The site on this bacterial BrnT family toxin posed a mixed chemical problem. Its helices, strands and loops placed nonpolar side chains beside charged ones and exposed backbone groups, so a nanobody (VHH) had to cover the greasy patches without leaving polar atoms buried and unpaired.

Target sequence: MDCEFDPQKSAINKEKHGIDFIEAQQLWQDITALEVPARSETEERYALIAFYNCKIWTVIFTRREGKIRIISCRRARDGEKKAYHNS

Starting nanobody: EVQLVESGGGVVQPGGSLRLSCAASGFRFRGITMEWVRQAPGKGPEWVSSISFDGSDKLYADSVKGRFTISRDNSKNTLYLQMNSLRPEDTALYYCARGPAFSLSGGGGGYGYSSQGTLVTVSS

Predicted structure:
């Protein structure tokens, strides 16, 4: 059972950030992953900050009808890394 | 090691109520979405409800909406499900899960660990 996502955005994310949305799903395997609110527009968006493949990543997602929809994934910023390590 | 221990199940008549609890340990409970999933005898797992890390966003399957309430107490690492107006079709083994249980259903990697569940039986 898969996450929802736009395949074109997934491909663009791979080109831009080095990770597509299939691979980004692995971030949920990190038992020390940290969800935080994502400052965004108007919708309830969230960020998951997690360790994967020797790096810390931030995936932006929403929830709908018991599914998640991945919006983007990038390397974590310094503040996000601090939150991950300090929580 | 991740541990999830469900309790509060039992036998109840139609229209009755039960409150389930899930004690969690071995992971950053307050940093992740938690879910309830149920499995009726002879059927596959069915997602019931999800709650965001801080409790601010709650989602329910259509079959339980208006009757069940999910909640969490991050100070106690405990997840709850208040079940009201129970029906015979709610009879199932209920278990909690770490993260989006069905979205990452490749066997257990995304579900976290659920050892036993708690049985709810609704019958006359």
């Amino acid at each position: 059972m898969d996450c929802e996502f736009d395949p074109q955005k997934s491909a663009i994310n791979k080109e831009k950030h080095g990770i597509d949305f299939i691979e980004a799903q692995q971030l949920w395997q990190d038992i020390t992953a940290l969800e935080v609110p994502a400052r965004s527009e108007t919708e309830e968006r969230y960020a998951l900050i997690a360790f994967y493949n020797c790096k810390i990543w931030t995936v932006i997602f929403t929830r709908r009808e018991g599914k998640i929809r991945i919006i983007s994934c990038r390397r974590a910023r310094d503040g996000e890394k601090k939150a991950y390590h300090n929580s | 090691e991740v541990q999830l221990v469900e309790s509060g199940g039992g036998v109840v008549q139609p229209g009755g109520s039960l409150r389930l609890s899930c004690a969690a340990s071995g992971f950053r409970f307050r940093g992740i979405t938690m879910e309830w999933v149920r499995q009726a005898p002879g059927k596959g797992p069915e997602w019931v409800s999800s709650i965001s890390f801080d409790g601010s966003d709650k989602l329910y399957a259509d079959s339980v909406k208006g009757r069940f309430t999910i909640s969490r107490d991050n100070s106690k690492n405990t997840l709850y499900l208040q079940m009201n107006s129970l029906r015979p079709e709610d009879t199932a083994l209920y278990y909690c899960a770490r993260g989006p249980a069905f979205s990452l259903s490749g066997g257990g990697g995304g579900y976290g660990y659920s050892s036993q569940g708690t049985l709810v039986t609704v019958s006359s």

Every effect reported here came from scoring a predicted interface, so structures and outcomes alike were computed rather than measured. Residues are numbered sequentially along each chain, not by an antibody scheme.

In the starting model, binder R28 and G31 formed backbone hydrogen bonds with target I31 and E35, respectively, and binder R98 bonded to the backbone of target W28 and D30. Binder P100 and L104 lay against target W28. Each candidate was built on the template, the best design up to that point, and compared with it.

## Candidate 1

F27N+F102L+S103R+L104Y was predicted to weaken binding, and the starting design remained the template. Binder F27 had rested on target I31, F102 on target M1, and L104 on target Q25 and W28, while S103 grazed target M1. The variant could not be placed reliably, so disruption of that packing was only a possible explanation.

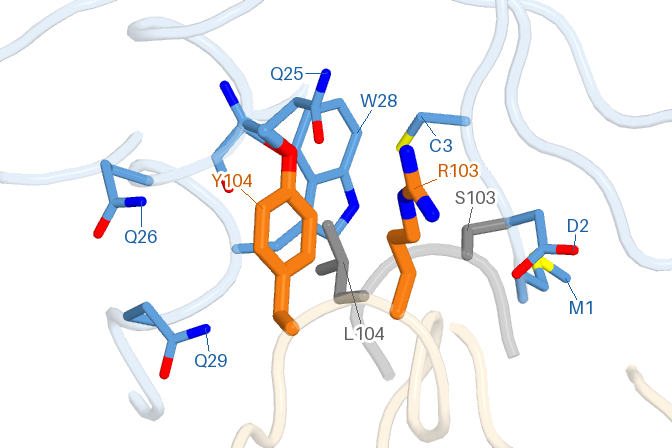
L104Y and S103R near target M1, Q25 and W28, with old side chains in gray, new ones in orange and target residues in blue. Dashes in these pictures mark polar contacts in a single prediction; the text counts only contacts that most of the models share.

## Candidate 2

With T33S+D57N+S103A+Y111F, predicted affinity increased greatly, and this became the template. Binder N57 removed a negative charge beside target E44, A103 settled against target K67, and F111 met target Q29. Binder S33 kept the backbone hydrogen bond to target E35 but lacked threonine's side-chain bonds to target E35 and R63. Elsewhere, binder K65 gained a salt bridge to target E65, and L104 reached target I68. Less repulsion and more packing plausibly outweighed the lost bonds, though no swap could be credited alone.

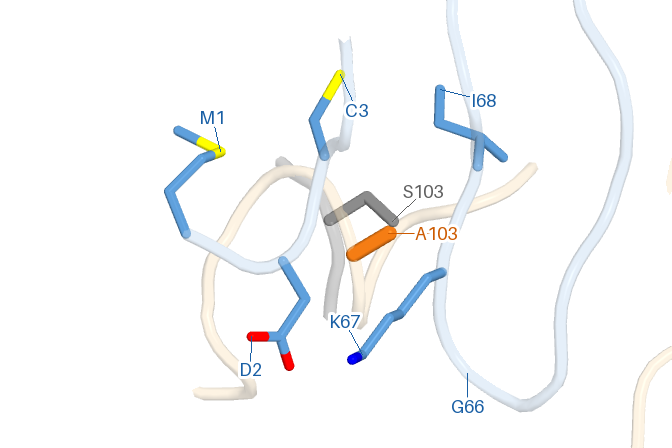
S103A beside target M1, D2, K67 and I68.

## Candidate 3

The predicted effect of F102I was negative, so phenylalanine stayed. Its ring had lain against target G66, whereas isoleucine contacted target D2. Binder L59, A103 and L104 also lost their respective contacts with target R64, K67 and I68, suggesting that the ring helped seat the surrounding loop in a way the branched side chain could not.

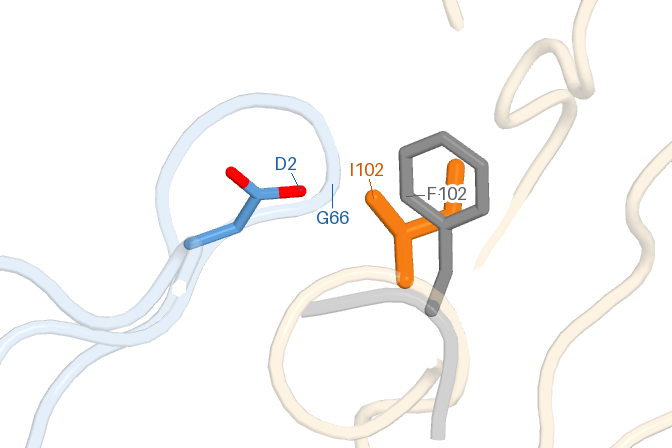
F102I with target D2 and G66.

## Candidate 4

R30S+I32H made a far poorer predicted binder and was dropped. Binder R30 had only brushed target S87, and I32 had only brushed target W28, E35 and L48. These light contacts did not explain so large a loss, and the variant gave no dependable complex to inspect.

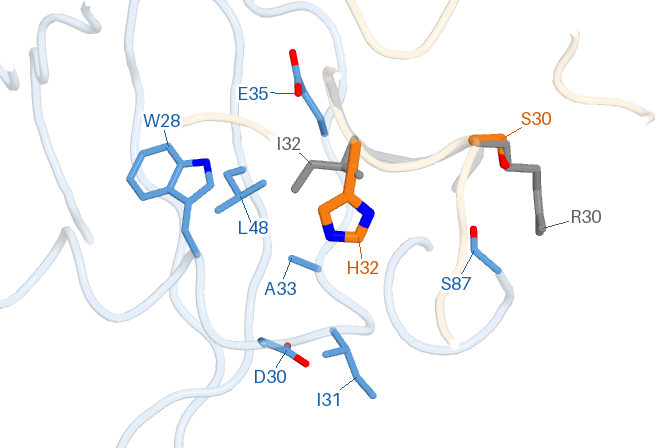
I32H and R30S laid onto the template's pose, near target W28, E35, L48 and S87.

## Candidate 5

The modelled interface deteriorated with R28T+L104T, and the template was kept. Binder T28 preserved the backbone pairing with target I31 but lost arginine's hydrogen bonds to the backbone of target T32, Y84 and S87, along with its packing. Binder L104 had covered target Q25, W28 and I68, while T104 merely grazed target Q29. Other contacts shifted too, and the salt bridge from binder K65 to target E65 disappeared. Threonine seemed too short to fill either role.

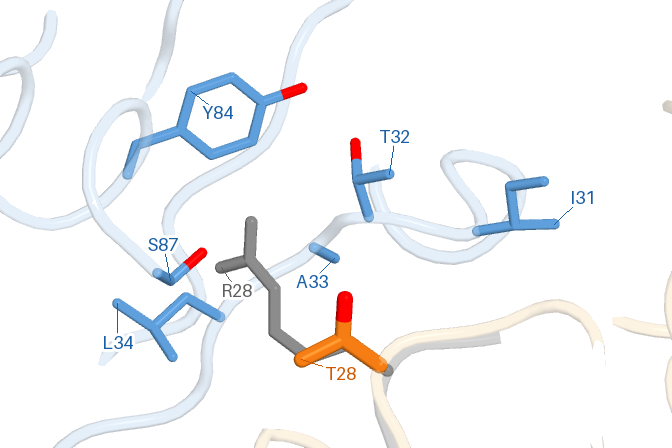
R28T among target I31, T32, Y84 and S87.

## Candidate 6

F53P+P100A was predicted to strengthen binding, and both swaps were carried forward. Binder F53 had spanned target E35, V36, P37 and Y46, of which proline retained only E35. Binder A100 contacted target W28 and I68 just as P100 had.

Although some other packing was lost, binder S33 gained a side-chain hydrogen bond to target E35, N57 bonded to target Y46, and the binder's own E35 formed a salt bridge with target R63. The pair may have let these polar groups approach more favorably.

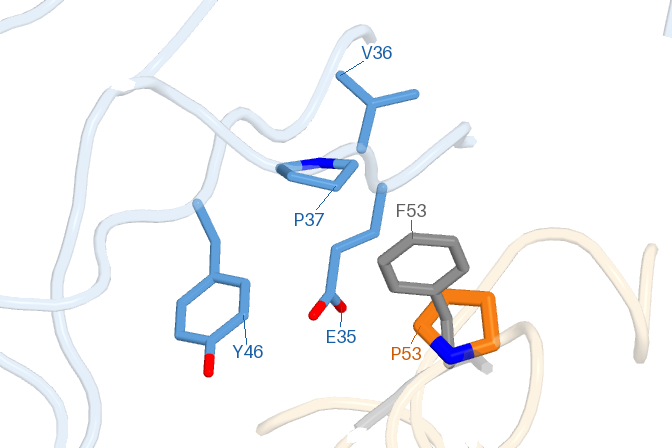
F53P against target E35, V36, P37 and Y46.

## Candidate 7

Predicted affinity decreased sharply with R30K+N57Q+A100L+F111W, which was discarded. Binder Q57 kept the hydrogen bonds to target E44 and Y46, but K30 lost a faint contact with target S87 and W111 lost the packing against target Q29. Binder L100 extended beyond target W28 and I68 to target F61 and R63, while L104 came away from target I68. The extra bulk at position 100 may have displaced its neighbor.

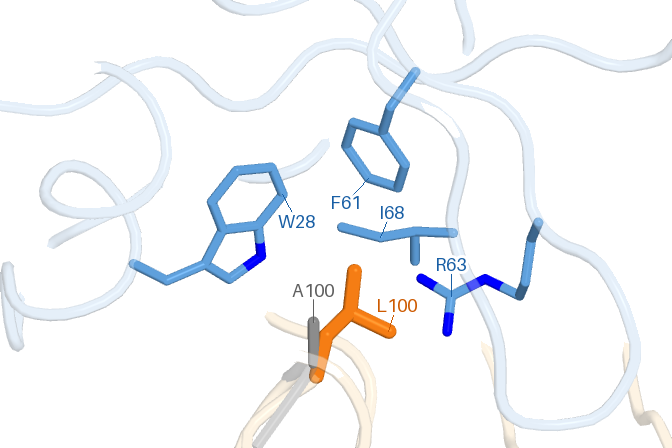
A100L among target W28, F61, R63 and I68.

## Candidate 8

S52T+G107S gave a better predicted binder and became the template. Binder T52 rested against target Y46, where serine had made no lasting contact, perhaps because the added methyl group could reach the ring. Position 107 had no steady partner before or after, and binder F111 lost its contact with target Q29. The new packing was the visible gain, but an effect of S107 on loop flexibility could not be excluded.

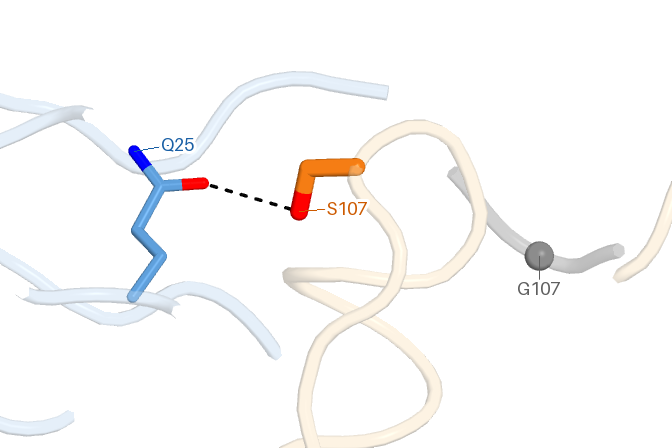
G107S near target Q25, with the old binder laid onto the new pose.

## Candidate 9

P53F+R98K had a strongly negative predicted effect and was not kept. The restored binder F53 regained target V36 and P37. Binder K98 still bonded to the backbone of target W28 but no longer to that of target D30. Arginine's broad guanidinium can bridge carbonyls more readily than lysine's amine, which offered one explanation, although the returning ring could also have contributed.

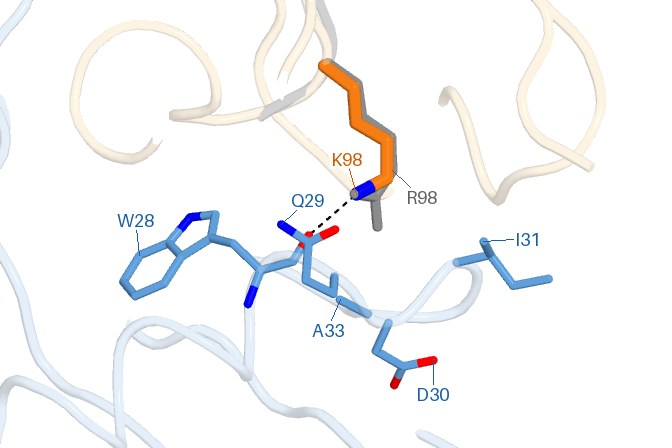
R98K beside target W28, Q29 and D30.

## Candidate 10

E35W+A103L+L104E+G106Y was predicted to weaken binding severely, leaving the template in place. Binder E35 had paired with target R63, A103 had contacted target K67 and I68, and G106 had skimmed target M1. Binder L104 had occupied the patch formed by target C3, Q25, W28 and I68. No trustworthy arrangement emerged, but removing a salt bridge and putting a carboxylate on a largely nonpolar patch were likely costs.

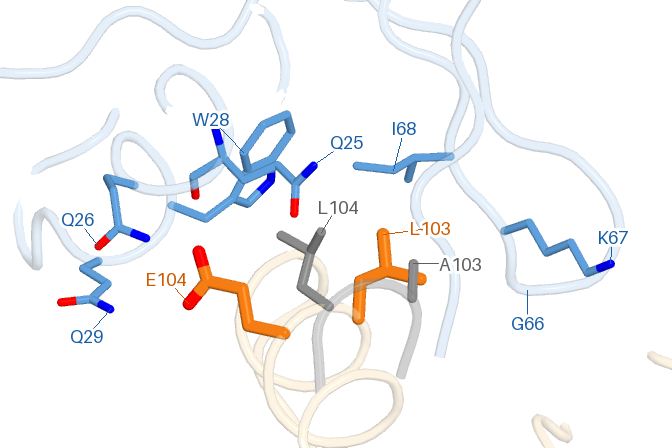
L104E and A103L laid onto the template's pose, near target Q25, W28, K67 and I68.

## Candidate 11

With S33Y+A103V, the modelled interface deteriorated badly, and neither swap was retained. Binder S33 had hydrogen-bonded to target E35, and A103 had fitted against target K67 and I68. Both replacements were larger, so crowding was plausible, but the variant's position was too uncertain to confirm it.

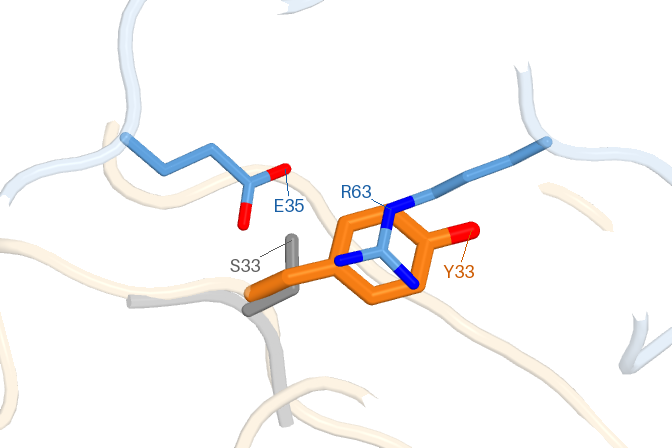
S33Y with target E35 and R63.

## Candidate 12

S33Q+G99Y+S107Q+G108L caused a large decrease in predicted affinity and was set aside. Binder S33 had bonded to target E35, G99 and G108 had lightly touched target R63 and Q29, respectively, and S107 had lacked a steady partner. The prediction did not settle on a binding mode. Added bulk, or loss of the backbone shapes that glycine allows, could have been responsible.

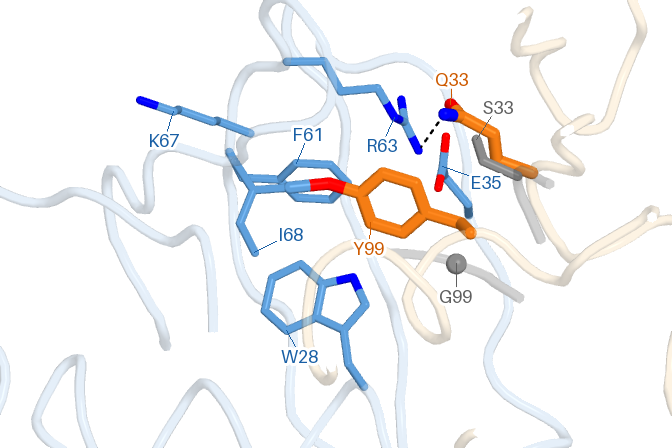
G99Y and S33Q near target W28, E35, F61 and R63.

## Candidate 13

G109Y left predicted affinity essentially unchanged, so the template kept glycine. Tyrosine turned a glancing contact with target Q29 into proper packing, but binder L59 lost its contact with target R63. The gain and loss may have cancelled.

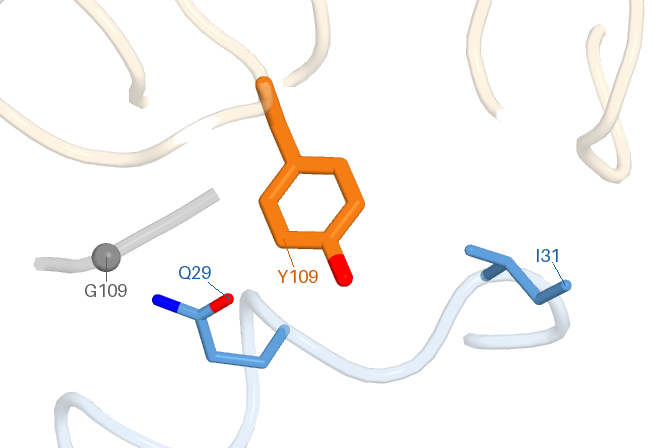
G109Y near target Q29 and I31, with the old binder laid onto the new pose.

## Candidate 14

The modelled interface improved with S105R, which entered the template. Serine had only skimmed target M1, whereas arginine formed a salt bridge with target D2. Binder A103 also gained packing against that aspartate. As a lone swap, it could take the credit, probably because a long cationic side chain reached an acid that serine could not.

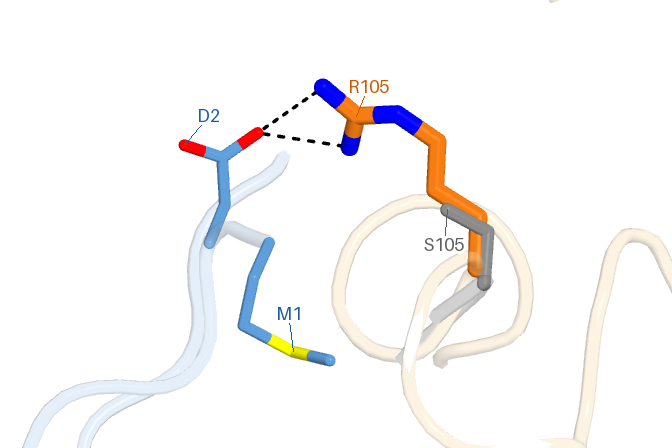
S105R beside target M1 and D2.

## Candidate 15

R28Y+A100M was a much poorer predicted binder and was rejected. Binder R28 had bonded to target I31, T32, Y84 and S87, and A100 had sat against target W28 and I68. The new contacts could not be assigned. Tyrosine probably could not reproduce arginine's hydrogen bonding, and methionine may have been too large, as suspected earlier for leucine at position 100.

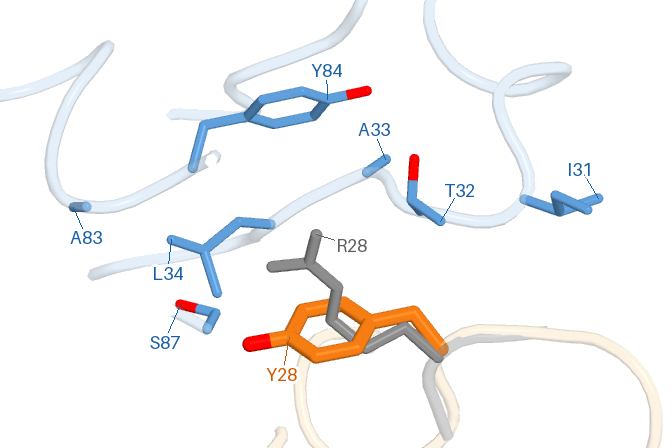
R28Y laid onto the template's pose, among target I31, T32, Y84 and S87.

## Candidate 16

For R28Q+G31N, predicted affinity fell steeply, and the template stood. Binder R28 and G31 had paired with the backbone of target I31 and E35, respectively, and the variant had no reliable placement. Glutamine lacked arginine's charge and reach toward target Y84 and S87, while a side chain at position 31 may have hindered close backbone approach.

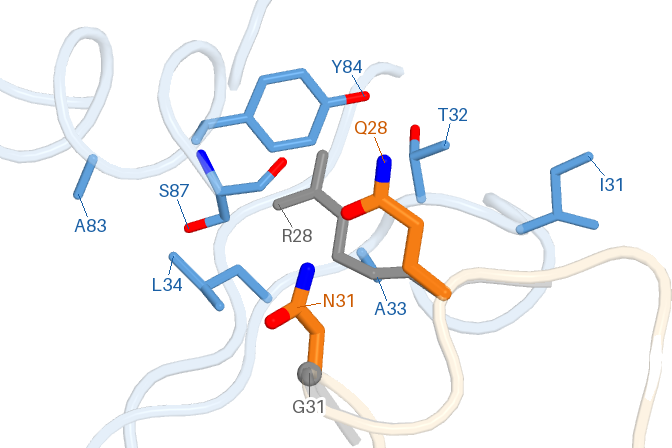
R28Q and G31N laid onto the template's pose, near target I31, T32, L34 and Y84.

## Candidate 17

The predicted effect of S33G+L59K+L104F+R105S was strongly negative, and none of the swaps was kept. Binder G33 retained only its backbone bond to target E35, and S105 gave up the salt bridge to target D2. Binder K59 traded packing against target R63 for a salt bridge with target E44, while F104 contacted the same residues as leucine. The new ion pair apparently did not make up for the losses.

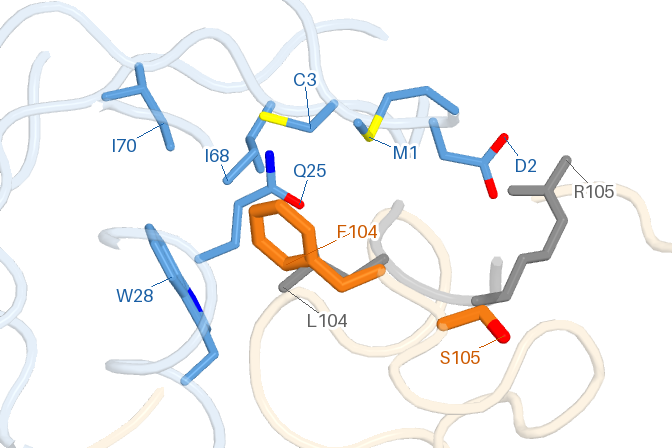
L104F and R105S near target D2, C3, Q25, W28 and I68.

## Candidate 18

T52Y+S107W was predicted to weaken binding greatly and was abandoned. Binder Y52 kept the contact with target Y46 and added target P37, but neighboring binder P53 came off target E35. Binder W107 lost serine's faint contacts with target M1, Q25 and Q26. The large rings may have disturbed their loops more than the extra surface helped.

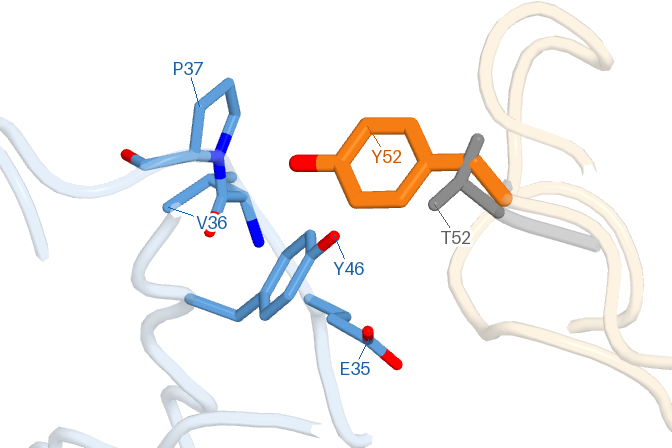
T52Y against target E35, V36, P37 and Y46.

## Candidate 19

With R28Y+S33G, the modelled interface deteriorated severely, and the template was unchanged. The swaps removed the side chains that had bonded binder R28 to target T32, Y84 and S87, and binder S33 to target E35. Losing these anchors was a reasonable explanation, though no credible complex was available to check it.

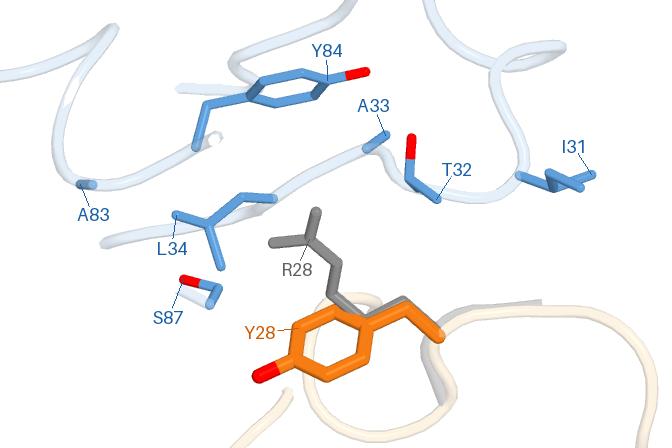
R28Y overlaid on the template's pose, beside target T32, L34, Y84 and S87.

## The final design and the target's preferences

Candidate 14 was the best design overall, a far better predicted binder than the start, with a confidently modelled interface. It carried T33S+S52T+F53P+D57N+P100A+S103A+S105R+G107S+Y111F.

Final sequence: EVQLVESGGGVVQPGGSLRLSCAASGFRFRGISMEWVRQAPGKGPEWVSSITPDGSNKLYADSVKGRFTISRDNSKNTLYLQMNSLRPEDTALYYCARGAAFALRGSGGGFGYSSQGTLVTVSS

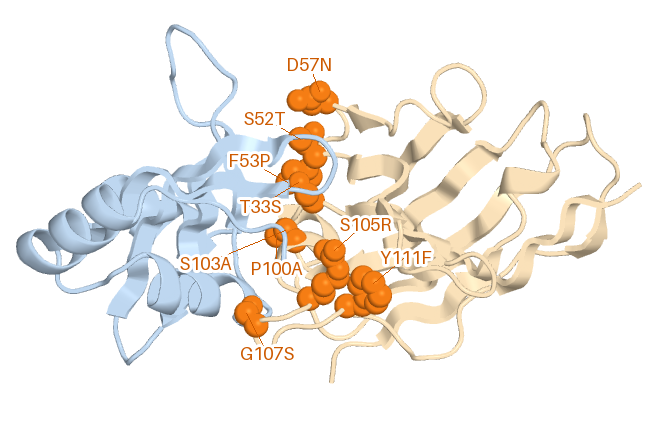
The whole final complex, with the target in pale blue, the binder in pale orange and side chains that differ from the start as orange spheres.

The predictions favored a binder that satisfied the target's exposed backbone. Binder R28 bonded to target I31, T32, Y84 and S87, G31 paired with target E35, and R98 bridged target W28 and D30. Along the target's strands, they favored compact, neutral residues: binder S33 and P53 at target E35, T52 against target Y46, and N57 bonding to target E44 and Y46.

Around target W28 and I68, the preferred pattern was nonpolar and modest in size, with alanine at binder positions 100 and 103 and leucine at 104. Single swaps supported phenylalanine at 102 against target G66 and arginine at 105 opposite target D2. The other preferences came from combined swaps and were less certain.

The predictions argued against replacing binder R28 or R98, leaving an acid beside target E44, making binder position 104 polar, or putting bulky side chains at binder positions 33, 52, 100 and 103. Larger residues sometimes touched more of the target, but matched polar groups and a snug fit went with better predicted binding.